A tyrosine on one strand of the target lies under side chains from all three binding loops of the starting nanobody. The target is a 3-hydroxyacyl-ACP dehydratase FabZ family protein from Lachnospira multipara. Every structure described here, and every rise, fall or lack of change in binding, is a computed estimate rather than a measurement.

Target sequence: MKKNEDGFLYLNKEDIYEYLKNRPPLLMINEAYVKPGEIATSKRVLKEDEWFFKCHFPGNPMMPGVLQQEALFNTAALAIKTIDGNKDKTTNISAISKVKYRRHILPNEEIYIKTYVEKFRRGLGFMKGEIYVATELCMDAEFILVVLDDVISL

Starting nanobody: QVQLQESGGGLVQAGGSLRLSCAASGTTFKHSVSGWYRQAPGKQREWVAGIFFGPMTRYADFVKGRFTISRDNAKNTVFLQMNSLKPEDTAVYYCNRRERIGGEYIRPWGKGTQVTVSS

Co-folded model of the target and the binder:
Amino acid sequence: MKKNEDGFLYLNKEDIYEYLKNRPPLLMINEAYVKPGEIATSKRVLKEDEWFFKCHFPGNPMMPGVLQQEALFNTAALAIKTIDGNKDKTTNISAISKVKYRRHILPNEEIYIKTYVEKFRRGLGFMKGEIYVATELCMDAEFILVVLDDVISL
Amino acid sequence: QVQLQESGGGLVQAGGSLRLSCAASGTTFKHSVSGWYRQAPGKQREWVAGIFFGPMTRYADFVKGRFTISRDNAKNTVFLQMNSLKPEDTAVYYCNRRERIGGEYIRPWGKGTQVTVSS
């Protein structure tokens, strides 16, 4: 795992496996650029033969909204778990709100996932997430990421 | 209001280079996504390149290796360095950005700058 001159960490698939317990087929990302505690971004080419295109929907494939959410959560967890001391901590999503699906995401498209920390208080990360194809905003949401090890009372 | 202004277009011979600029006023690039599109006569507008937070950049396959998108946050400007230009790169080039203002996502466009590549 390398840090570039602007302070971004690059994480490959092996690095992601060290930070996230998520695995295929529900791990939606395989690389990321991260500023710990601030922002994480990732990208992925959606191949025509992805498992979810076969069932969602036959004859009319598109990326399921819930897997778009999962991609946000995978990416956002890296922004938090890369903070010094957080690598081995457990993170969960406790809430998601203000979800907007603006455009279908289709086979053979490359998605760019951006998640960022609006604030982080008492083990709660107040997150925003966005998914783009090219520069077109396809989906956005707000969500709360909880560091279970750090939460005393909720 | 966000306003975008492209510049740097012109006439160039095949194999040459141009650098396009897209200056923005009204807001800053801090959390925005910026991109370049182009439209040749009789064709649909097509995406060329995008730049996201940090070093993450993306390019259409037809420009891979020849074009580089970058930005200068202090100048609120996005650039497109175009090398090894071909006659098929002739088009009006537009920048746009996607940003959040007051809880709303907006997508302002510039007026475009003409690029003409002679053979």

That tyrosine is the target's Tyr132. Numbering runs sequentially along each chain, with no antibody numbering scheme. Each mutant is made from the best design so far and compared with it.

## Gly103 in CDR3

What does G103D do at a glycine that has no steady contact with the target? Computed binding stays about the same, and the replacement is dropped. The aspartate forms a salt bridge with the target's Lys98 but also sits near its Glu142, so attraction and repulsion may cancel.

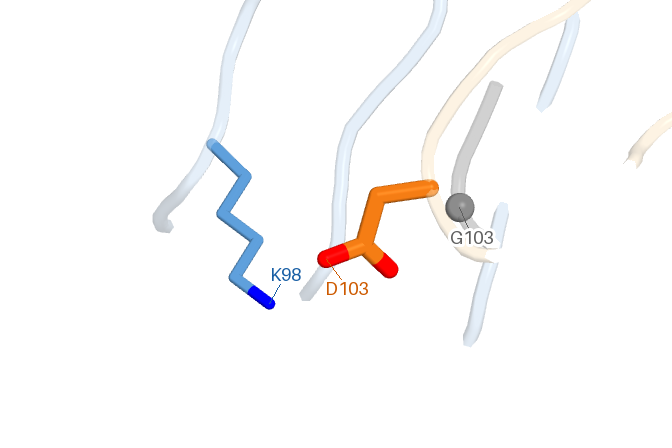
G103D beside the target's Lys98, with the old side chain in gray, the new one in orange and target residues in blue. Throughout, dashed lines are the polar contacts of just the one model drawn; some don't hold up in repeat predictions, and the text doesn't count them.

## Val33 in CDR1

The binder's Val33 rests against the target's Tyr132 and Thr135, so what happens with V33W? Computed binding goes down, and valine stays. The mutant cannot be placed reliably on the target, but tryptophan is plausibly too large for this space.

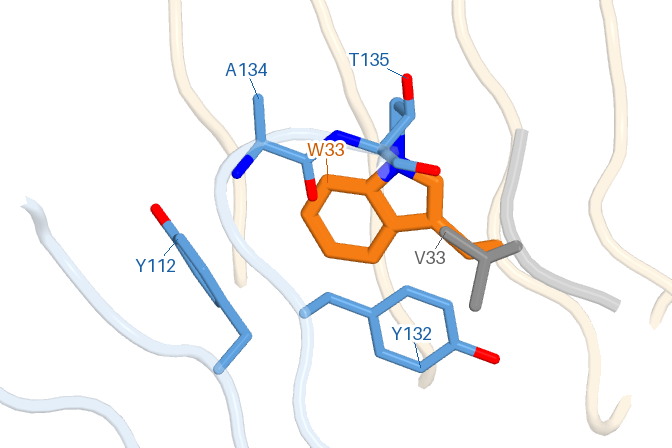
V33W with the target's Tyr112, Tyr132, Ala134 and Thr135.

## Ser34 in CDR1

How does S34A fare, given that the serine only grazes the target's Thr135? It sends computed binding down and is not kept. The modelled complex is uncertain, and so faint an original contact does not explain the loss.

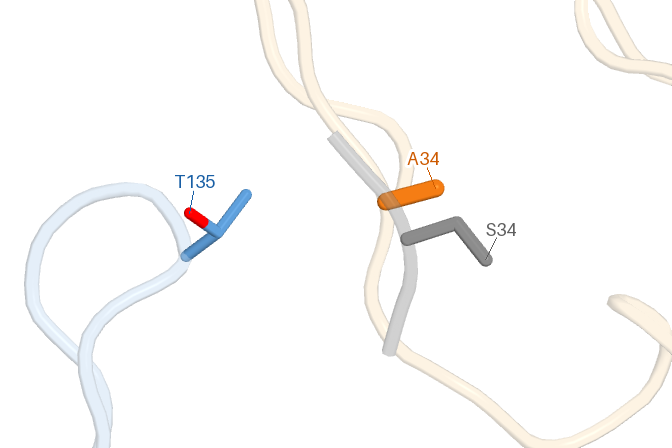
S34A near the target's Thr135.

## Phe52 in CDR2

What follows from F52L, which replaces a ring lying against the target's Tyr112, Tyr132 and Ala134? Computed binding hardly moves, and phenylalanine remains. Leucine may supply enough hydrophobic surface to stand in, though the mutant's placement is too doubtful to confirm this.

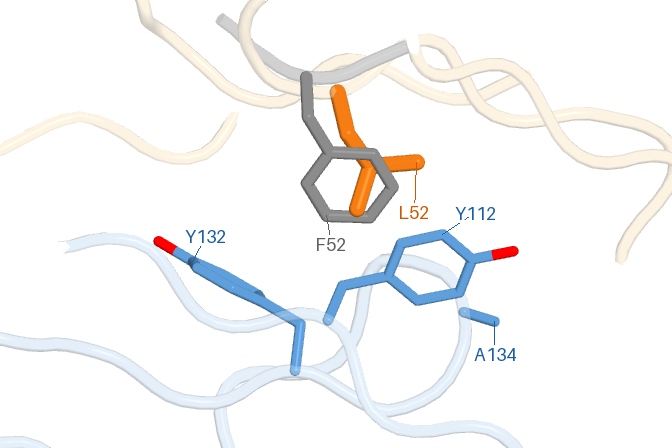
F52L with the target's Tyr112, Tyr132 and Ala134.

## Gly54 in CDR2

The binder's Gly54 just brushes the target's Phe8, so what is the effect of G54D? Down goes computed binding, and the glycine is retained. No dependable structure emerges. Aspartate might be repelled by the target's nearby Asp6, or the loop may need glycine's backbone freedom.

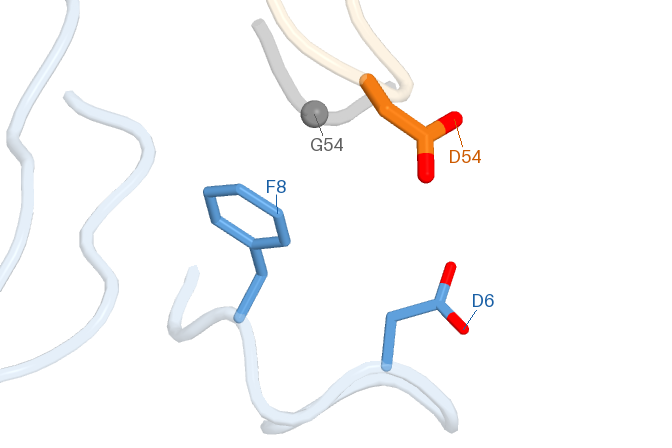
G54D near the target's Asp6 and Phe8.

## Back to Val33

How does V33Y perform in place of the valine that meets the target's Tyr132 and Thr135? Computed binding goes down, so it is set aside. The binding geometry is unresolved, but with tyrosine and tryptophan both losing ground, the space probably suits a compact side chain.

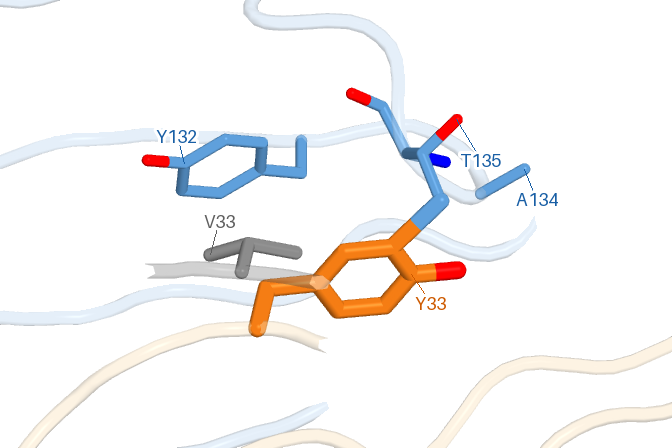
V33Y with the target's Tyr132, Ala134 and Thr135.

## Asn96 in CDR3

What comes of N96Y, at an asparagine that hydrogen bonds to the target's Thr135? The mutant goes down in computed binding and is discarded. Its position on the target is uncertain. A large ring could both break the hydrogen bond and crowd the target loop that carries Thr135.

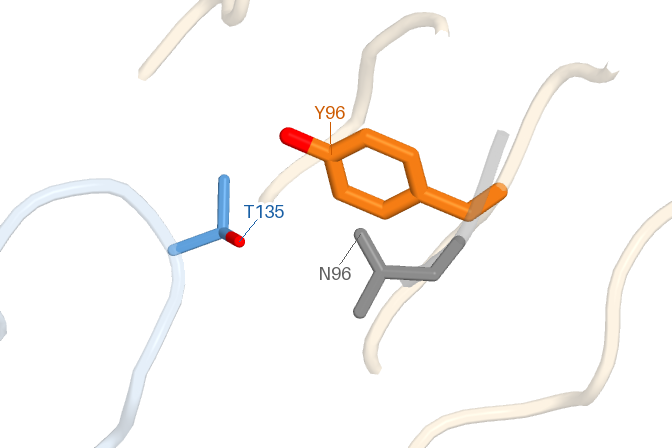
N96Y beside the target's Thr135.

## Arg58 in CDR2

The binder's Arg58 lies against the target's Glu110 and Tyr112, forming a salt bridge with the glutamate while sitting close to the target's positive Lys43. What does R58N do here?

Computed binding goes up, and this mutant becomes the best design so far. Asparagine hydrogen bonds to both Glu110 and Tyr112 and keeps the packing against the tyrosine. A neutral polar group probably suits this patch of mixed charge because it finds partners without repelling Lys43. Elsewhere, the binder's His31 gains contacts with the target's Glu38 and Ile39, its Lys30 comes near the target's like-charged Lys35, and its Phe53 leaves the target's Phe8 and Ile39.

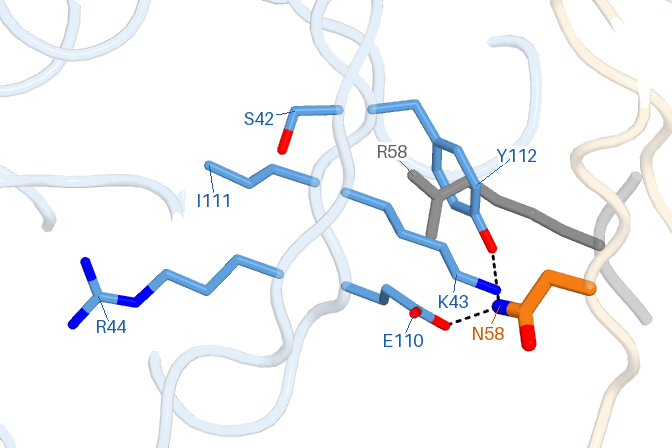
R58N with the target's Ser42, Lys43, Arg44, Glu110, Ile111 and Tyr112.

## Arg107 in CDR3

In the design carrying R58N, the binder's Arg107 hydrogen bonds to the target's Thr135. What changes with R107Y? Computed binding is essentially level, and arginine stays. The tyrosine leans on the target's Glu136 instead, while the binder's His31 loses its contacts with the target's Glu38 and Ile39. The new packing may roughly offset what is lost.

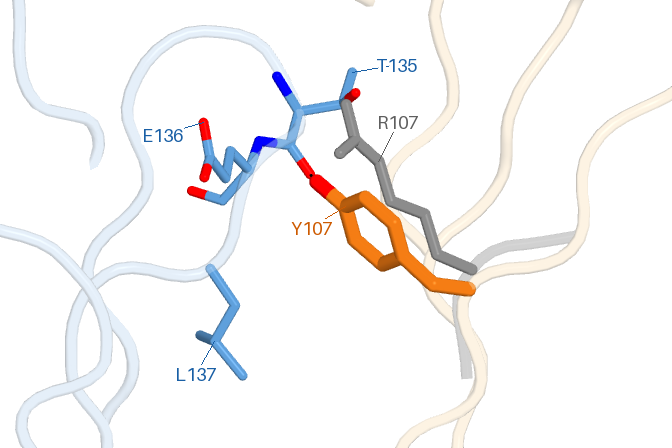
R107Y with the target's Thr135, Glu136 and Leu137.

## Tyr105 in CDR3

The binder's Tyr105 lies across the target's Glu130, Leu137 and Asp140 and hydrogen bonds to Glu130. What does Y105F do by removing the hydroxyl? It leaves computed binding about where it was and is not adopted. Phenylalanine covers the same three residues without the hydrogen bond, and the binder's His31 again slips away from the target's Glu38 and Ile39. The hydroxyl appears to add little.

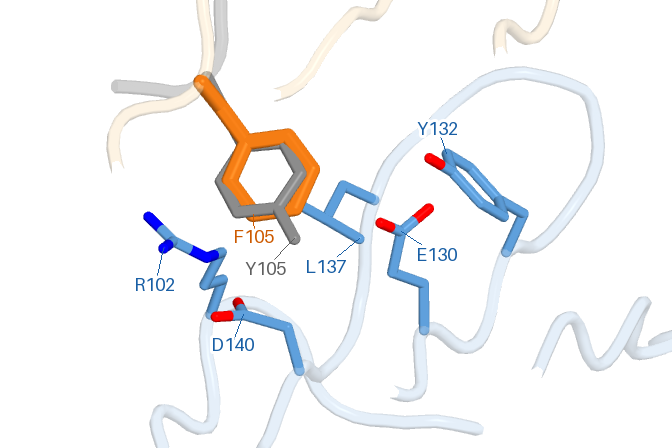
Y105F with the target's Arg102, Glu130, Tyr132, Leu137 and Asp140.

## Threonine at position 105

What about Y105T, which puts a short, hydroxyl-bearing side chain where tyrosine spans the target's Glu130, Leu137 and Asp140? Computed binding goes down sharply, and tyrosine is kept. The complex cannot be modelled with confidence, but threonine is likely too short to cover the surface that either aromatic ring reaches.

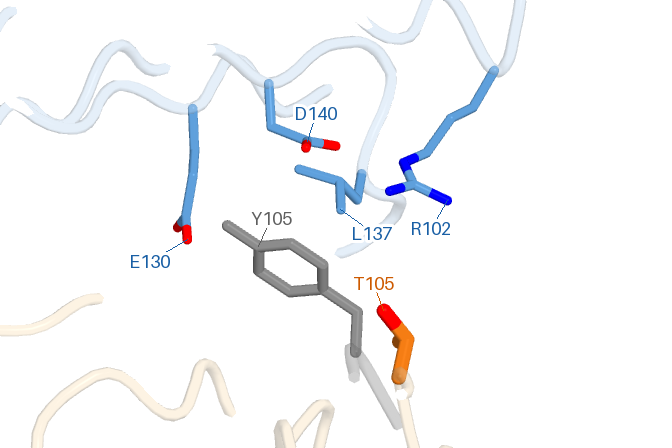
Y105T with the target's Arg102, Glu130, Leu137 and Asp140.

## Lysine at position 105

The same tyrosine touches two acidic target residues, Glu130 and Asp140, as well as Leu137. How does Y105K fare there? The result is a large step down in computed binding, with no trustworthy placement, and lysine is rejected. Its charge might suit the acids, but the target's Arg102 is also nearby. Taken together, the three replacements suggest that a broad, flat ring matters most here.

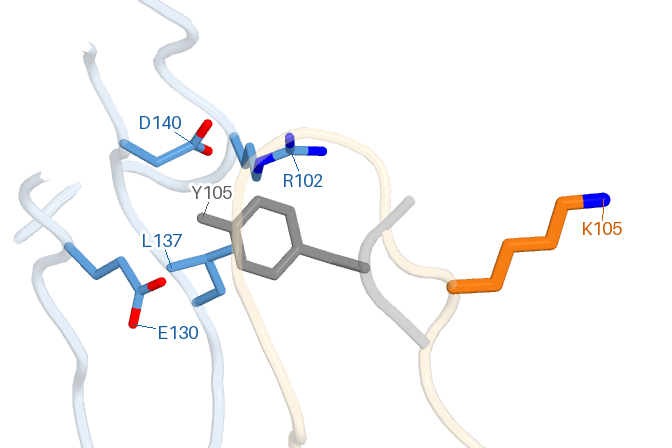
Y105K laid onto the earlier design's pose, with the target's Arg102, Glu130, Leu137 and Asp140.

## Gly35 in CDR1

What happens with G35I, at a glycine that makes only glancing contact with the target's Thr135? Computed binding goes far down, and glycine remains. The mutant's arrangement is unclear. A branched side chain may leave too little room for the Thr135 loop, or may disturb its own neighbours in the nanobody.

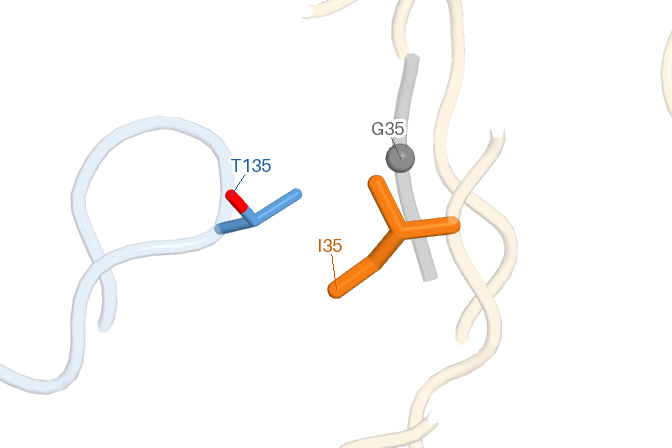
G35I near the target's Thr135.

## Arg98 in CDR3

In the best design so far, the binder's Arg98 presses against the target's Tyr132. What is the effect of R98V?

Computed binding goes up by a wide margin, and the replacement is carried forward alongside R58N. Valine keeps the contact with Tyr132. A compact hydrophobic group probably fits against that ring at less cost than a long, charged one that must shed water, and in the starting design the arginine also sat near the target's positive Arg102. Other contacts appear too: the binder's Arg100 hydrogen bonds to the target's Tyr116, its Arg107 to the backbone of the target's Thr135, and its Pro55 meets the target's Phe8.

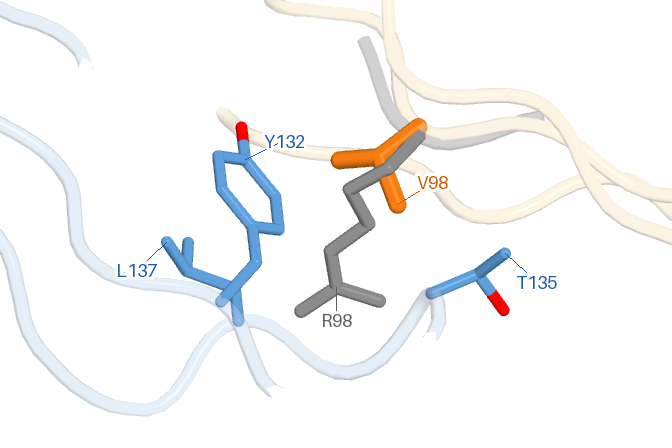
R98V with the target's Tyr132, Thr135 and Leu137.

## His31 in CDR1

The binder's His31 now touches the target's Phe8 and Ile39 and makes a backbone hydrogen bond with its Lys114. What does H31Y do?

With it, computed binding goes up, so it joins R58N/R98V in the best design so far. Tyrosine retains the Lys114 bond and the Ile39 contact. It gives up Phe8 but lies against the target's Glu38 and hydrogen bonds to it, so the gain plausibly comes from a longer aromatic side chain whose hydroxyl reaches the acid. The binder's Phe29 also settles against the target's Tyr116, and its Phe52 shifts from the target's Ala134 toward Tyr132 and Thr135.

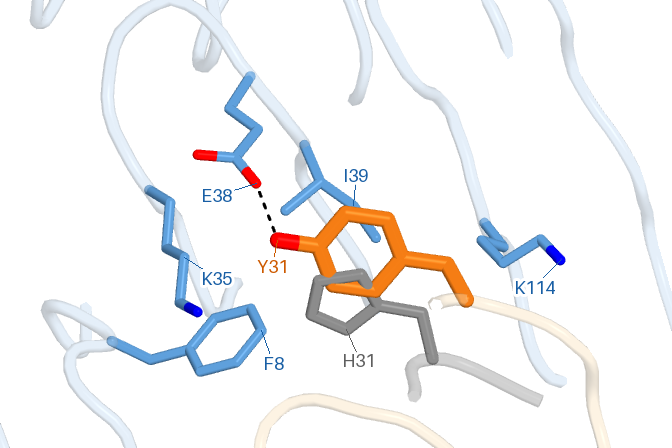
H31Y with the target's Phe8, Lys35, Glu38, Ile39 and Lys114.

## Aspartate at position 31

What follows from Y31D, replacing the tyrosine that engages the target's Glu38, Ile39 and Lys114? Computed binding goes steeply down, and tyrosine stays. Aspartate keeps only a faint contact with Lys114. The binder's Lys30 loses its salt bridge with Glu38, and its Phe29 leaves the target's Tyr116, despite a few new contacts elsewhere. A short acid probably cannot replace the ring's packing and may be repelled by Glu38.

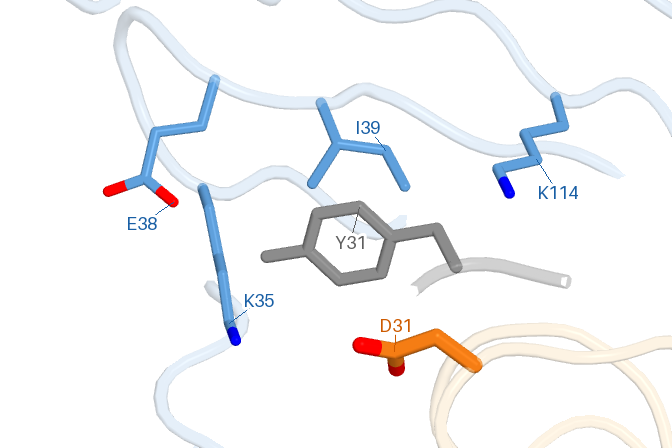
Y31D with the target's Lys35, Glu38, Ile39 and Lys114.

## Phe53 in CDR2

The binder's Phe53 rests on the target's Phe8 and forms a backbone hydrogen bond with its Thr41. How does F53S compare? It takes computed binding down and is not retained. Serine makes two kinds of hydrogen bond to the target's Tyr112, one involving backbone, but the binder's Phe29 and Phe52 lose contacts with target tyrosines. The new bonds apparently do not repay the lost aromatic packing, even though the binder's Tyr31 now reaches Phe8.

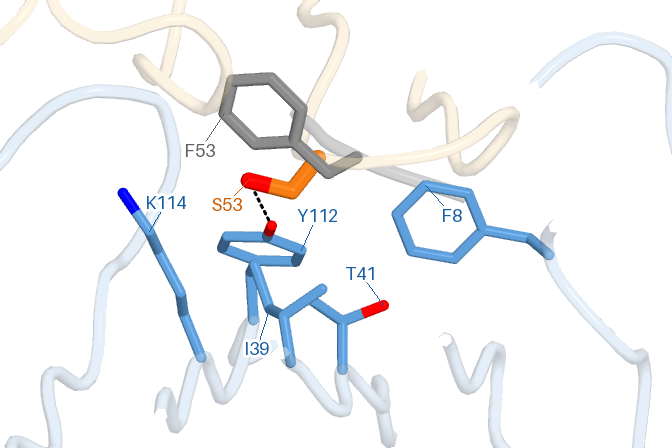
F53S with the target's Phe8, Ile39, Thr41, Tyr112 and Lys114.

## Back to Ser34

What does S34N do at the serine that skims the target's Thr135? Computed binding shows no real change, and serine stays. Asparagine makes the same marginal contact. Since alanine lost ground in an earlier design, a polar group may help the nanobody's own structure here, but the target contacts do not settle it.

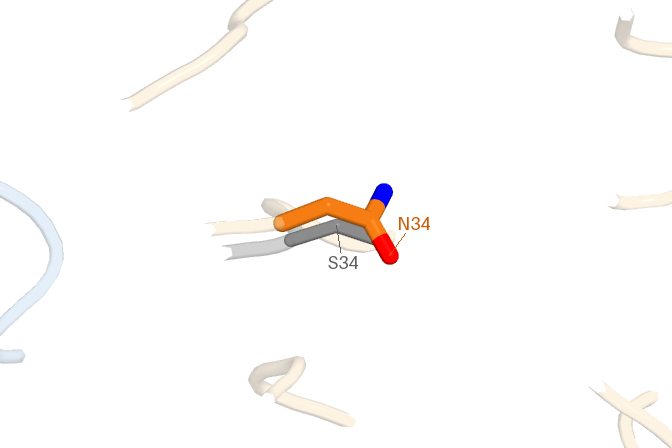
S34N, with no target residue close enough to be drawn.

## What the target asks of a binder

The best design overall carries H31Y/R58N/R98V. Its computed binding is far above that of the starting nanobody, and its interface is predicted with confidence.

Final nanobody: QVQLQESGGGLVQAGGSLRLSCAASGTTFKYSVSGWYRQAPGKQREWVAGIFFGPMTNYADFVKGRFTISRDNAKNTVFLQMNSLKPEDTAVYYCNRVERIGGEYIRPWGKGTQVTVSS

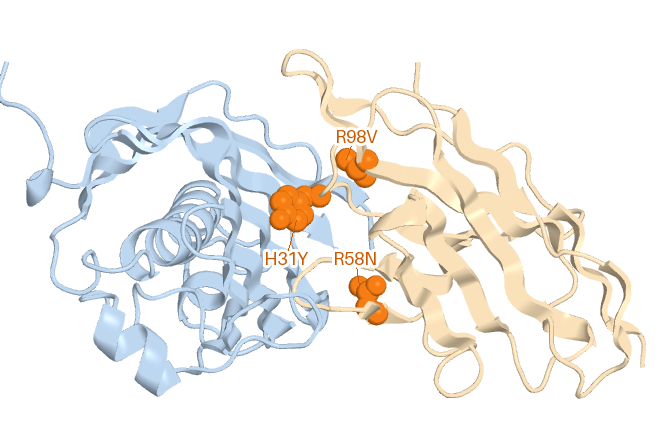
The whole final complex, with the target in pale blue, the binder in pale orange and the side chains that differ from the start as orange spheres.

The predictions favor hydrophobic cover for the target's Tyr132, with compact valines at binder positions 33 and 98 and phenylalanine at 52, where leucine may also serve. Around this centre they favor aromatic rings: tyrosine at binder position 31 against the target's Glu38 and Ile39, phenylalanine at 53 against its Phe8, and tyrosine or phenylalanine at 105 across its Glu130, Leu137 and Asp140. At binder position 58, beside the target's Tyr112 and Lys43, neutral asparagine is preferred to arginine.

The final model also relies on positions that were never varied. The binder's Met56 lies among the target's Tyr33, Thr41, Ser42, Lys43 and Tyr112, and its framework Tyr37 and Trp47 hydrogen bond to the target's Thr135. The binder's Lys30 forms a salt bridge with the target's Glu38, and its Arg100 with the target's Glu118 and Glu142.

The predictions argue against bulky side chains at binder positions 33, 35 and 96, all close to the target's Thr135, and against aspartate at 31 or 54 and alanine at 34. They also disfavor trading the rings at 53 and 105 for the polar or charged side chains tried there.